An aspartate, with an arginine as its next-door neighbor, sits in a loop flanked by helices in our target, a winged helix DNA-binding domain-containing protein from Actinomycetes. The binder is an antibody Fv, numbered sequentially along each chain. All structures here are computed rather than measured, and each change in binding reflects how a structure prediction model judges the variant's interface.

The target sequence: MGHLRPGLDGGVGDRGAAVLRGRLDEAARMSHPRHDLDPIVHTPARFSILALLAAVDRAEFRLVRDTVELSDSALSQHLTTLEKADYVTVRKTQTGRRTTTWIALTRKGRTAFTRHVEILNQIANTDPPAQRAG

The starting antibody: VH: QVQLQQSAAELARPGASVKMSCKASGYNFILLVIHWIKQRPGQGLEWIGYILALLDKTEYNQKFRDKTTLTADKSSSTAYMQLSSLTSEDSAVYYCARFFGWEPGSQYWGQGTLVTVSA VL: QAVVTQESALTTSPGETVTLTCRSSTGAVPDDFQANWVQEKPDHLFTGLIGGTTNRAPGVPARFSGSLIGDKAALTITGAQTEDEAIYFCALRYQLRYVFGGGTKLTVL

Predicted structure:
């Protein structure tokens, strides 16, 4: 159980950071922008879920599942993670015997998604900061 | 603000096809759900279908499934609707619309494209 | 396939409160649907009023409100004004699909 590999992954970061730091000095003086990435948002599935919810006010579970191409169980696990972060709300309604699960983006979730896109742009472009929303 | 600019009026003969456009601006196009709506003179509104360009996902009102084709061009931020096998019943104004934005209750309508089918 | 029903016409007077209703032929309203309300004025001038059943669009006067009344969606105009004379369409949304009602012609005399 004492197996740790902390330093090897940082080696590329050290050499790359020196070269990249020279180009980012004015934009990211305190730290590299990657450290501000939200790990809850920064997965392919959760990013895609949030992008869809930003496009629609709310969506039924089946619509999210089919659009993002997830299994029921995978989507449920991602929604649990997003709900715990207060990035989405999950509400159930009952009509007769049918239960419908509705998913909506919270204000906190919308802010987190928008911020995450801004950080991705900073990393991808390595330009001085542009005017940012928010 | 999302803005939806539609193409000019079309005059067509029965049996022909027309293709109209809806150019979106003011938001990331691939994240817009673009709806299409038909209004015949003196009639109500009929929902035709939608396209979500992110995934090339479409759904159609069953009534229009064999009449319409919805496509999108991501590079030009433009959605298209093609009407085939035109009849006089297809003479109408056709709207593209975005019923949702990131503000609750927001709706954005294009100005409409008039299609006239006459012999 | 759902049919959405609205009153064909209603008449009111300036200052009065009027309520327009919107009903689905299916049993899925109101829990499974969201109602949108759209105003049409002459020359096909469409203005979105209400989305998500209750949410007023930006810039829409506060006299317009959306609600559920029983199994129907409702648009209430509190203190109607002469410029509110228009056709009002309800659209019921299920997921990303919509069904429009026939529209209500509101006359303000």
């Amino acid at each position: 159980m004492g197996h740790l590999r902390p330093g090897l992954d940082g080696g590329v970061g050290d050499r790359g950071a020196a070269v990249l730091r020279g180009r980012l000095d004015e934009a990211a003086r305190m730290s590299h922008p990657r450290h501000d990435l939200d790990p809850i948002v920064h997965t392919p599935a959760r990013f895609s879920i949030l992008a869809l919810l930003a496009a629609v006010d709310r969506a039924e579970f089946r619509l999210v599942r089919d659009t993002v191409e997830l299994s029921d169980s995978a989507l449920s696990q991602h929604l649990t993670t997003l709900e715990k972060a207060d990035y989405v709300t999950v509400r159930k309604t009952q009509t007769g015997r049918r239960t419908t699960t509705w998913i909506a983006l919270t204000r906190k979730g919308r802010t987190a998604f928008t911020r995450h896109v801004e950080i991705l742009n900073q990393i991808a472009n390595t330009d001085p900061p542009a005017q940012r929303a928010g | 603000q999302v803005q939806l600019q539609q193409s000019a009026a079309e005059l067509a003969r029965p049996g022909a096809s027309v293709k109209m456009s809806c150019k979106a601006s003011g938001y990331n196009f691939i994240l817009l759900v673009i709806h299409w709506i038909k209004q015949r003179p003196g009639q109500g509104l009929e929902w035709i279908g939608y396209i979500l360009a992110l995934l090339d996902k479409t759904e159609y009102n069953q009534k229009f499934r064999d009449k319409t084709t919805l496509t999108a061009d991501k590079s030009s931020s433009t959605a298209y609707m093609q009407l085939s096998s035109l009849t006089s019943e297809d003479s109408a104004v056709y709207y593209c619309a975005r019923f949702f934005g990131w503000e609750p209750g927001s709706q954005y309508w294009g100005q409409g494209t008039l299609v006239t089918v006459s012999a | 396939q759902a049919v959405v029903t609205q009153e064909s016409a209603l008449t009111t007077s300036p200052g009065e409160t009027v309520t327009l209703t919107c009903r689905s032929s299916t049993g899925a309203v109101p829990d499974d649907f969201q109602a949108n309300w759209v105003q049409e004025k002459p020359d096909h001038l469409f203005t979105g009023l209400i989305g998500g059943t209750t949410n007023r669009a930006p810039g829409v006067p506060a006299r317009f409100s959306g609600s559920l009344i029983g199994d129907k969606a409702a648009l209430t105009i509190t203190g109607a004004q002469t410029e509110d004379e228009a056709i009002y369409f309800c659209a019921l949304r299920y997921q990303l699909r919509y069904v429009f009602g026939g529209g209500t012609k509101l006359t303000v005399l």

At the start, heavy-chain CDR-H2 meets target T67, CDR-H3 reaches target A55, D57 and R110, and the light chain lies along target V56, R58, E60 and L63. Each design is made from, and compared with, the best so far, called the reference.

What happens with light-chain Y94->Q, in CDR-L3? Predicted binding is essentially unchanged. The tyrosine only grazes target R62 and the glutamine makes no lasting contact, so there seems to be little to lose. The starting antibody remains the reference.

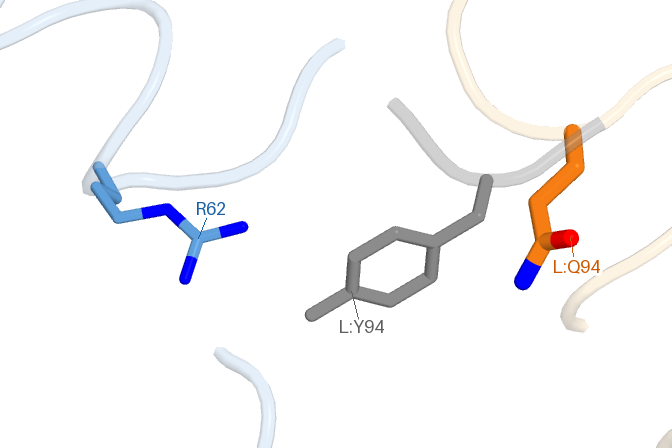
Light-chain Y94->Q near target R62, with the old side chain in gray, the new one in orange and target residues in blue. Dashes in these pictures mark polar contacts in a single prediction; some don't hold up in repeat predictions, and the text doesn't count them.

Does heavy-chain P104->G, in CDR-H3, make a difference? Computed binding stays about level, and the edit is dropped. Neither residue holds on to the target. The antibody does shift, bringing heavy-chain R98 near the like-charged target R110 and loosening light-chain Q95 from target E60, at no evident cost.

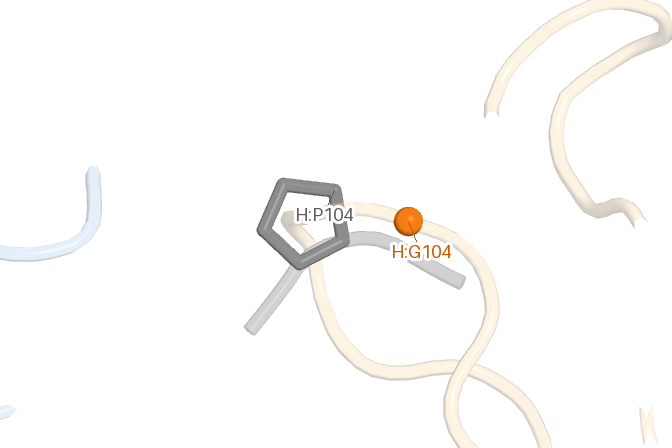
Heavy-chain P104->G, with the old binder laid onto the new pose and no target residue close enough to draw.

How about heavy-chain V33->L in CDR-H1 together with heavy-chain F100->P in CDR-H3? Computed binding goes up, and this design becomes the reference. The longer leucine brushes target A55 as well as V56, while the proline only skims target D57, where the phenylalanine rested. In the shifted pose, light-chain Q34 trades contact with target R58 for a hydrogen bond to D57, and heavy-chain R98 loses its bond to the target A55 backbone. Removing a bulky ring may let the antibody settle differently, but neither edit can be credited alone.

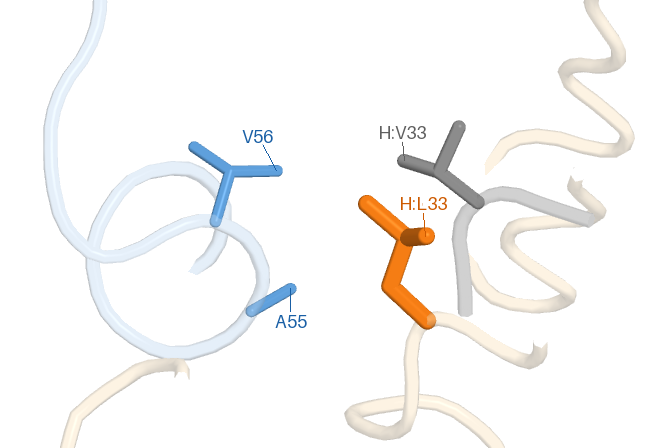
Heavy-chain V33->L beside target A55 and V56.

What does light-chain F33->Y do in CDR-L1? It is computed to be unfavorable and is discarded. Both rings make only glancing contact with target R58, but two nearby hydrogen bonds disappear: the light-chain D32 backbone to target R58, and light-chain Q34 to target D57. The added hydroxyl may nudge the CDR out of position.

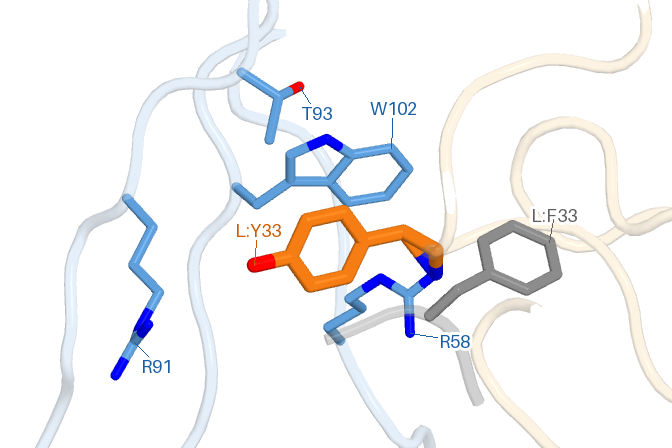
Light-chain F33->Y among target R58, R91, T93 and W102.

What if heavy-chain G101->R in CDR-H3 is paired with light-chain R93->V in CDR-L3? The pair is predicted to destabilize the complex severely, and the reference stands. The glycine lay lightly against target A54 through D57, and light-chain R93 hydrogen-bonded to the target R58 backbone, which a valine side chain cannot do. The variant has no reliable modelled pose, so the blame cannot be divided.

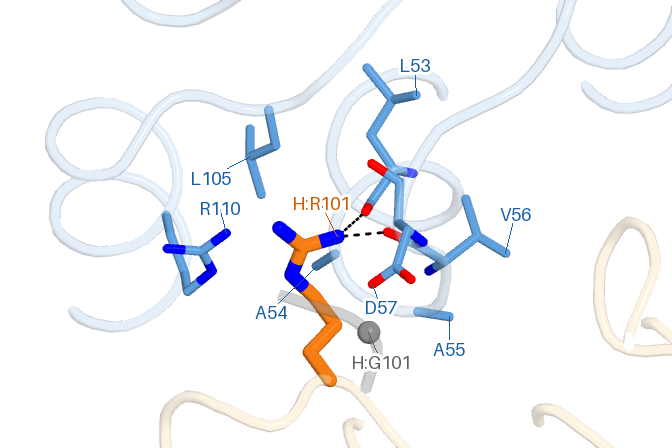
Heavy-chain G101->R with target L53 through D57, L105 and R110.

Where does light-chain Q95->R, in CDR-L3, lead? Predicted binding hardly moves, so the glutamine stays. It lay against target E60, whereas the arginine leans on target L63 and forms a salt bridge with target D66. Meanwhile heavy-chain L32 gains contact with target A55, but light-chain D32 loses its backbone bond to target R58 and light-chain L96 leaves target V56. The gains and losses appear to cancel.

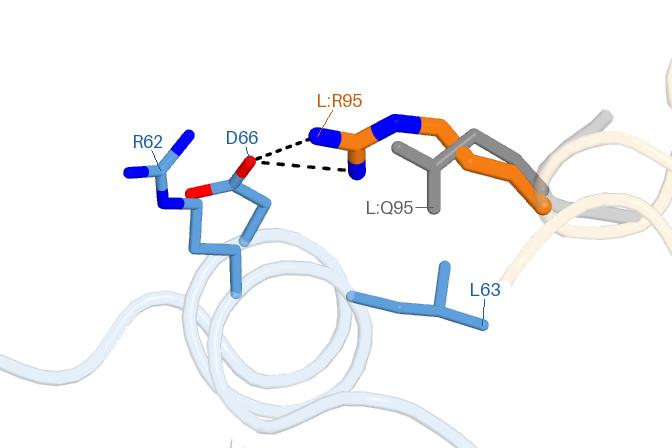
Light-chain Q95->R near target R62, L63 and D66, with the old binder laid onto the new pose.

How does heavy-chain L54->I in CDR-H2 fare alongside heavy-chain G101->R? The calculation disfavors the combination, and it is set aside. The isoleucine adds target F47 to the leucine's contact with target A51, and heavy-chain L55 settles against target S48, A51 and L52. The arginine presses on target A55 through D57 and forms a salt bridge with D57, but it also approaches the positive target R110. Light-chain D32 and R93 both lose their hydrogen bonds to target R58, which may outweigh the new contacts.

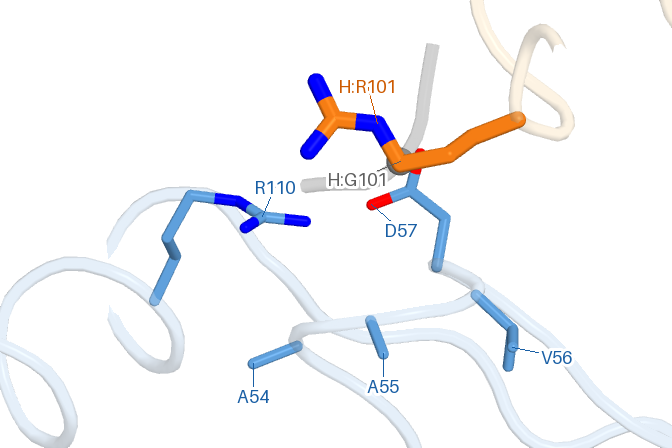
Heavy-chain G101->R in the paired design, with target A54 through D57 and R110.

And heavy-chain G101->R by itself? Computed binding goes down sharply, so the glycine stays. No trustworthy pose emerges to inspect, but this edit alone is enough to do the damage. The glycine lies close along target A54 through D57, and a long, positive side chain probably fits poorly between that stretch and target R110.

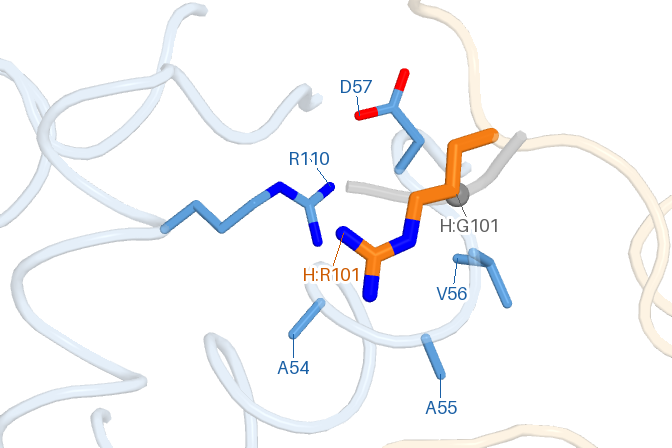
Heavy-chain G101->R alone, with target A54 through D57 and R110.

What comes of heavy-chain W102->P, in CDR-H3? Predicted binding is about the same, and the reference is kept. The tryptophan hydrogen-bonded to the target A54 backbone and rested against A54 and R110, while the proline just brushes R110. As the pose shifts, heavy-chain P100 closes on target D57 and light-chain F33 on target R58, perhaps compensating. However, light-chain Q34 loses its bond to D57, and heavy-chain R98 nears the like charge of R110.

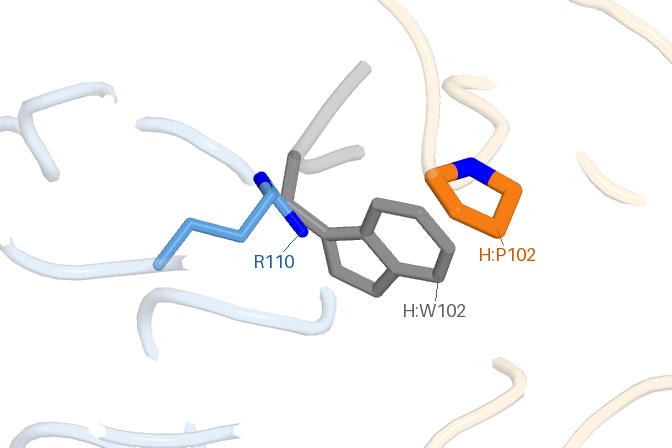
Heavy-chain W102->P beside target R110, with the old binder laid onto the new pose.

What does heavy-chain L54->I do on its own? It is predicted to stabilize the complex and enters the reference. Isoleucine again reaches both target F47 and A51, and heavy-chain L55 nestles against target S48, A51 and L52. Branching nearer the backbone seems to seat CDR-H2 better on this largely nonpolar helix. That apparently outweighs losing the light-chain D32 backbone bond to target R58 and the light-chain L96 contact with target V56.

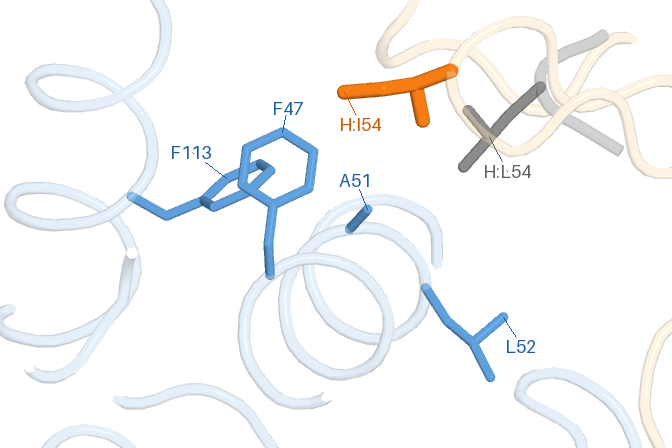
Heavy-chain L54->I with target F47, A51, L52 and F113.

How does the calculation treat heavy-chain L33->K, in CDR-H1? It strongly disfavors the edit, which is not kept. The leucine now sits against target A55, and with lysine the complex cannot be placed with confidence. A plausible reason is that a charged group ends up against a nonpolar surface, where valine and leucine are both accommodated.

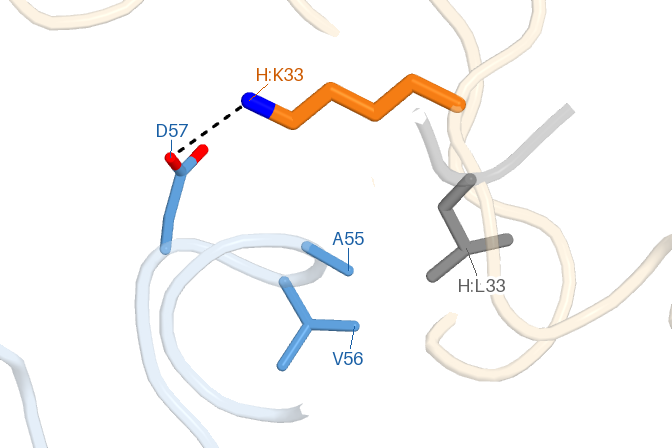
Heavy-chain L33->K beside target A55, V56 and D57.

What about heavy-chain W102->P again, now with heavy-chain I54 in place? This time predicted binding is improved, giving a new reference. In this background the tryptophan spread over target L105, R107 and R110, and the proline keeps only R110. Heavy-chain P100, though, moves snugly against target V56 and D57, and light-chain Y94 gains a hydrogen bond to target R62. A compact, rigid residue may let CDR-H3 sit closer, a benefit that seems to depend on how CDR-H2 is seated.

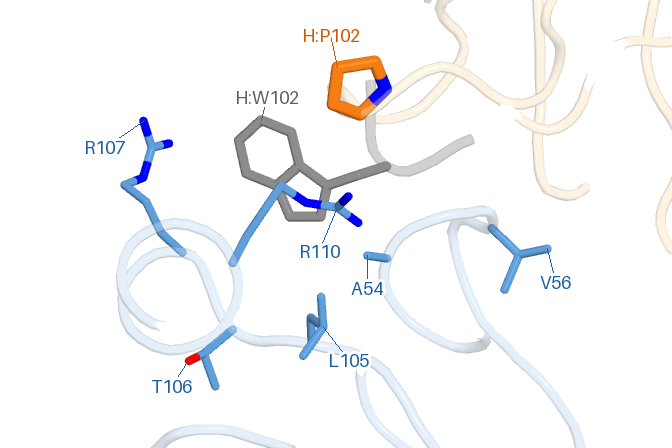
Heavy-chain W102->P with target A54, V56, L105, T106, R107 and R110.

What follows from heavy-chain P102->L at that same position? Predicted binding is reduced, so the proline is retained. Leucine still contacts target R110, but heavy-chain P100 comes away from target V56 and D57, and heavy-chain L55 from target A51. This suggests that the proline matters more for shaping CDR-H3 than for its own contact.

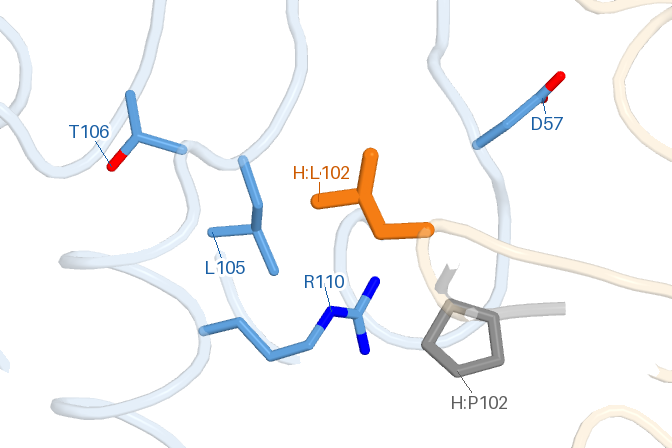
Heavy-chain P102->L with target D57, L105, T106 and R110.

Does light-chain Y94->S, in CDR-L3, change things? Computed binding holds roughly steady, and the tyrosine stays. The short serine gives up the hydrogen bond to target R62, and light-chain Q95 lets go of target E60. New contacts may offset this: heavy-chain I54 with target F113, the light-chain D31 backbone with target R98, and light-chain Q34 with target W102.

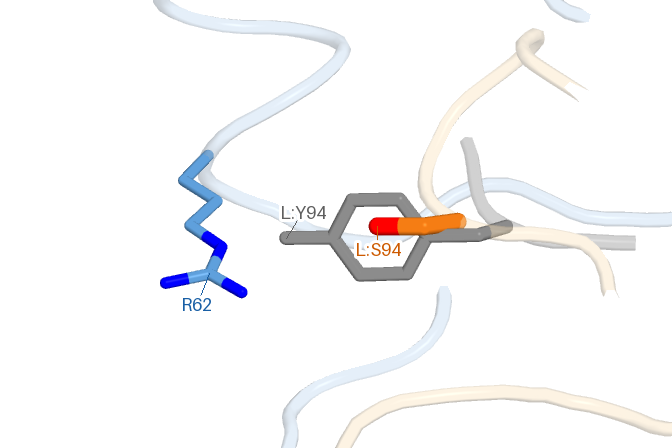
Light-chain Y94->S near target R62.

What is the effect of light-chain R93->K, also in CDR-L3? Computed binding drops steeply, and the edit is rejected. In this reference, the arginine both forms a salt bridge with target D57 and hydrogen-bonds to the target R58 backbone. Lysine keeps the charge but merely grazes target V56 through R58. Light-chain Y94 and Q95 also lose their hold on target R62 and L63, and nonpolar gains at target V56 and V117 do not make up for it. Arginine's broad guanidinium group, with several hydrogen-bond donors, probably serves both partners in a way lysine's single amine cannot.

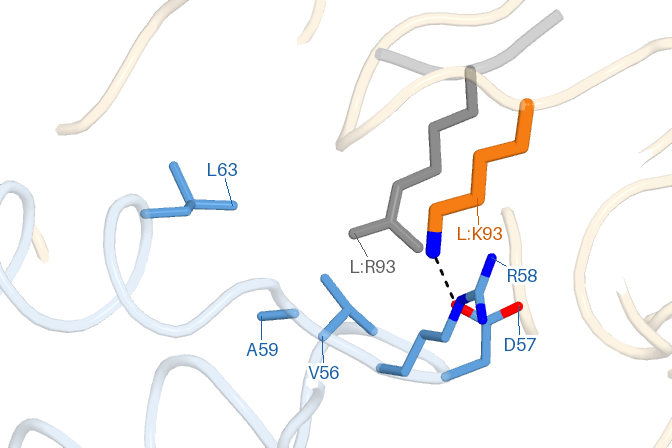
Light-chain R93->K with target V56 through A59 and L63.

How does light-chain Y94->L compare? Predicted binding is much as before, leaving the reference in place. Leucine cannot hydrogen-bond to target R62, and light-chain Q95 eases away from target E60. With glutamine and serine also tolerated here, the tyrosine's bond appears dispensable.

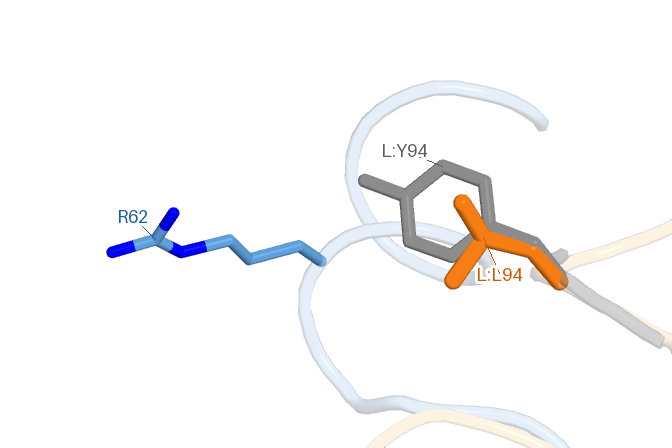
Light-chain Y94->L near target R62.

What happens with light-chain D31->E, in CDR-L1? The edit is computed to be about neutral and is not adopted. The aspartate rested against target T95, on a strand, while the longer glutamate only skims target T95 and R98. Light-chain Y94 loses its bond to target R62, again without an apparent penalty.

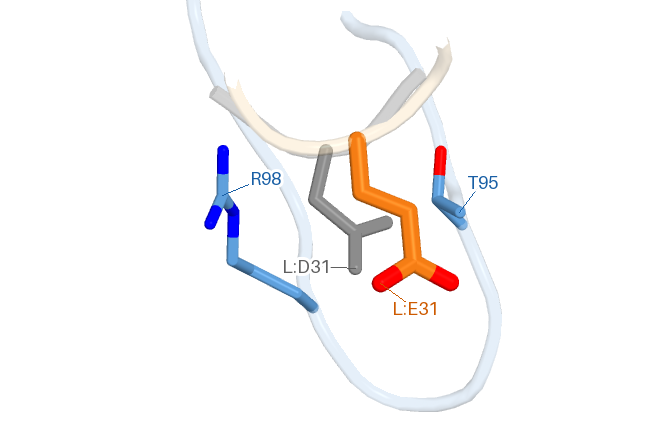
Light-chain D31->E beside target T95 and R98.

The best design overall carries heavy-chain V33->L, L54->I, F100->P and W102->P, with the light chain unchanged. Its predicted binding is greatly improved over the start, and its interface is modelled with confidence.

Its sequence: VH: QVQLQQSAAELARPGASVKMSCKASGYNFILLLIHWIKQRPGQGLEWIGYILAILDKTEYNQKFRDKTTLTADKSSSTAYMQLSSLTSEDSAVYYCARFPGPEPGSQYWGQGTLVTVSA VL: QAVVTQESALTTSPGETVTLTCRSSTGAVPDDFQANWVQEKPDHLFTGLIGGTTNRAPGVPARFSGSLIGDKAALTITGAQTEDEAIYFCALRYQLRYVFGGGTKLTVL

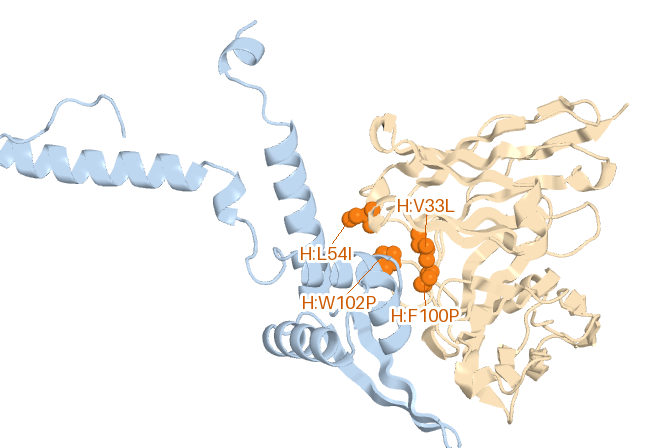
The final complex, with the target in pale blue, the binder in pale orange and the side chains that differ from the start as orange spheres.

So what does this target want? The predictions favor nonpolar side chains along the helix bearing target F47, A51, L52 and A55: isoleucine at heavy-chain 54, supported by leucines at heavy-chain 33, 52 and 55. Between the target loop and target R110, they favor a compact CDR-H3, with proline at heavy-chain 100, glycine at 101 and, once I54 is present, proline at 102. For target D57 and the R58 backbone, they favor arginine at light-chain 93, where positive charge alone is not enough. Light-chain 31, 94 and 95 tolerate the substitutions tried. The things to avoid, by these calculations, are lysine at heavy-chain 33 or light-chain 93, arginine at heavy-chain 101, leucine in place of heavy-chain P102, and an added hydroxyl on light-chain F33.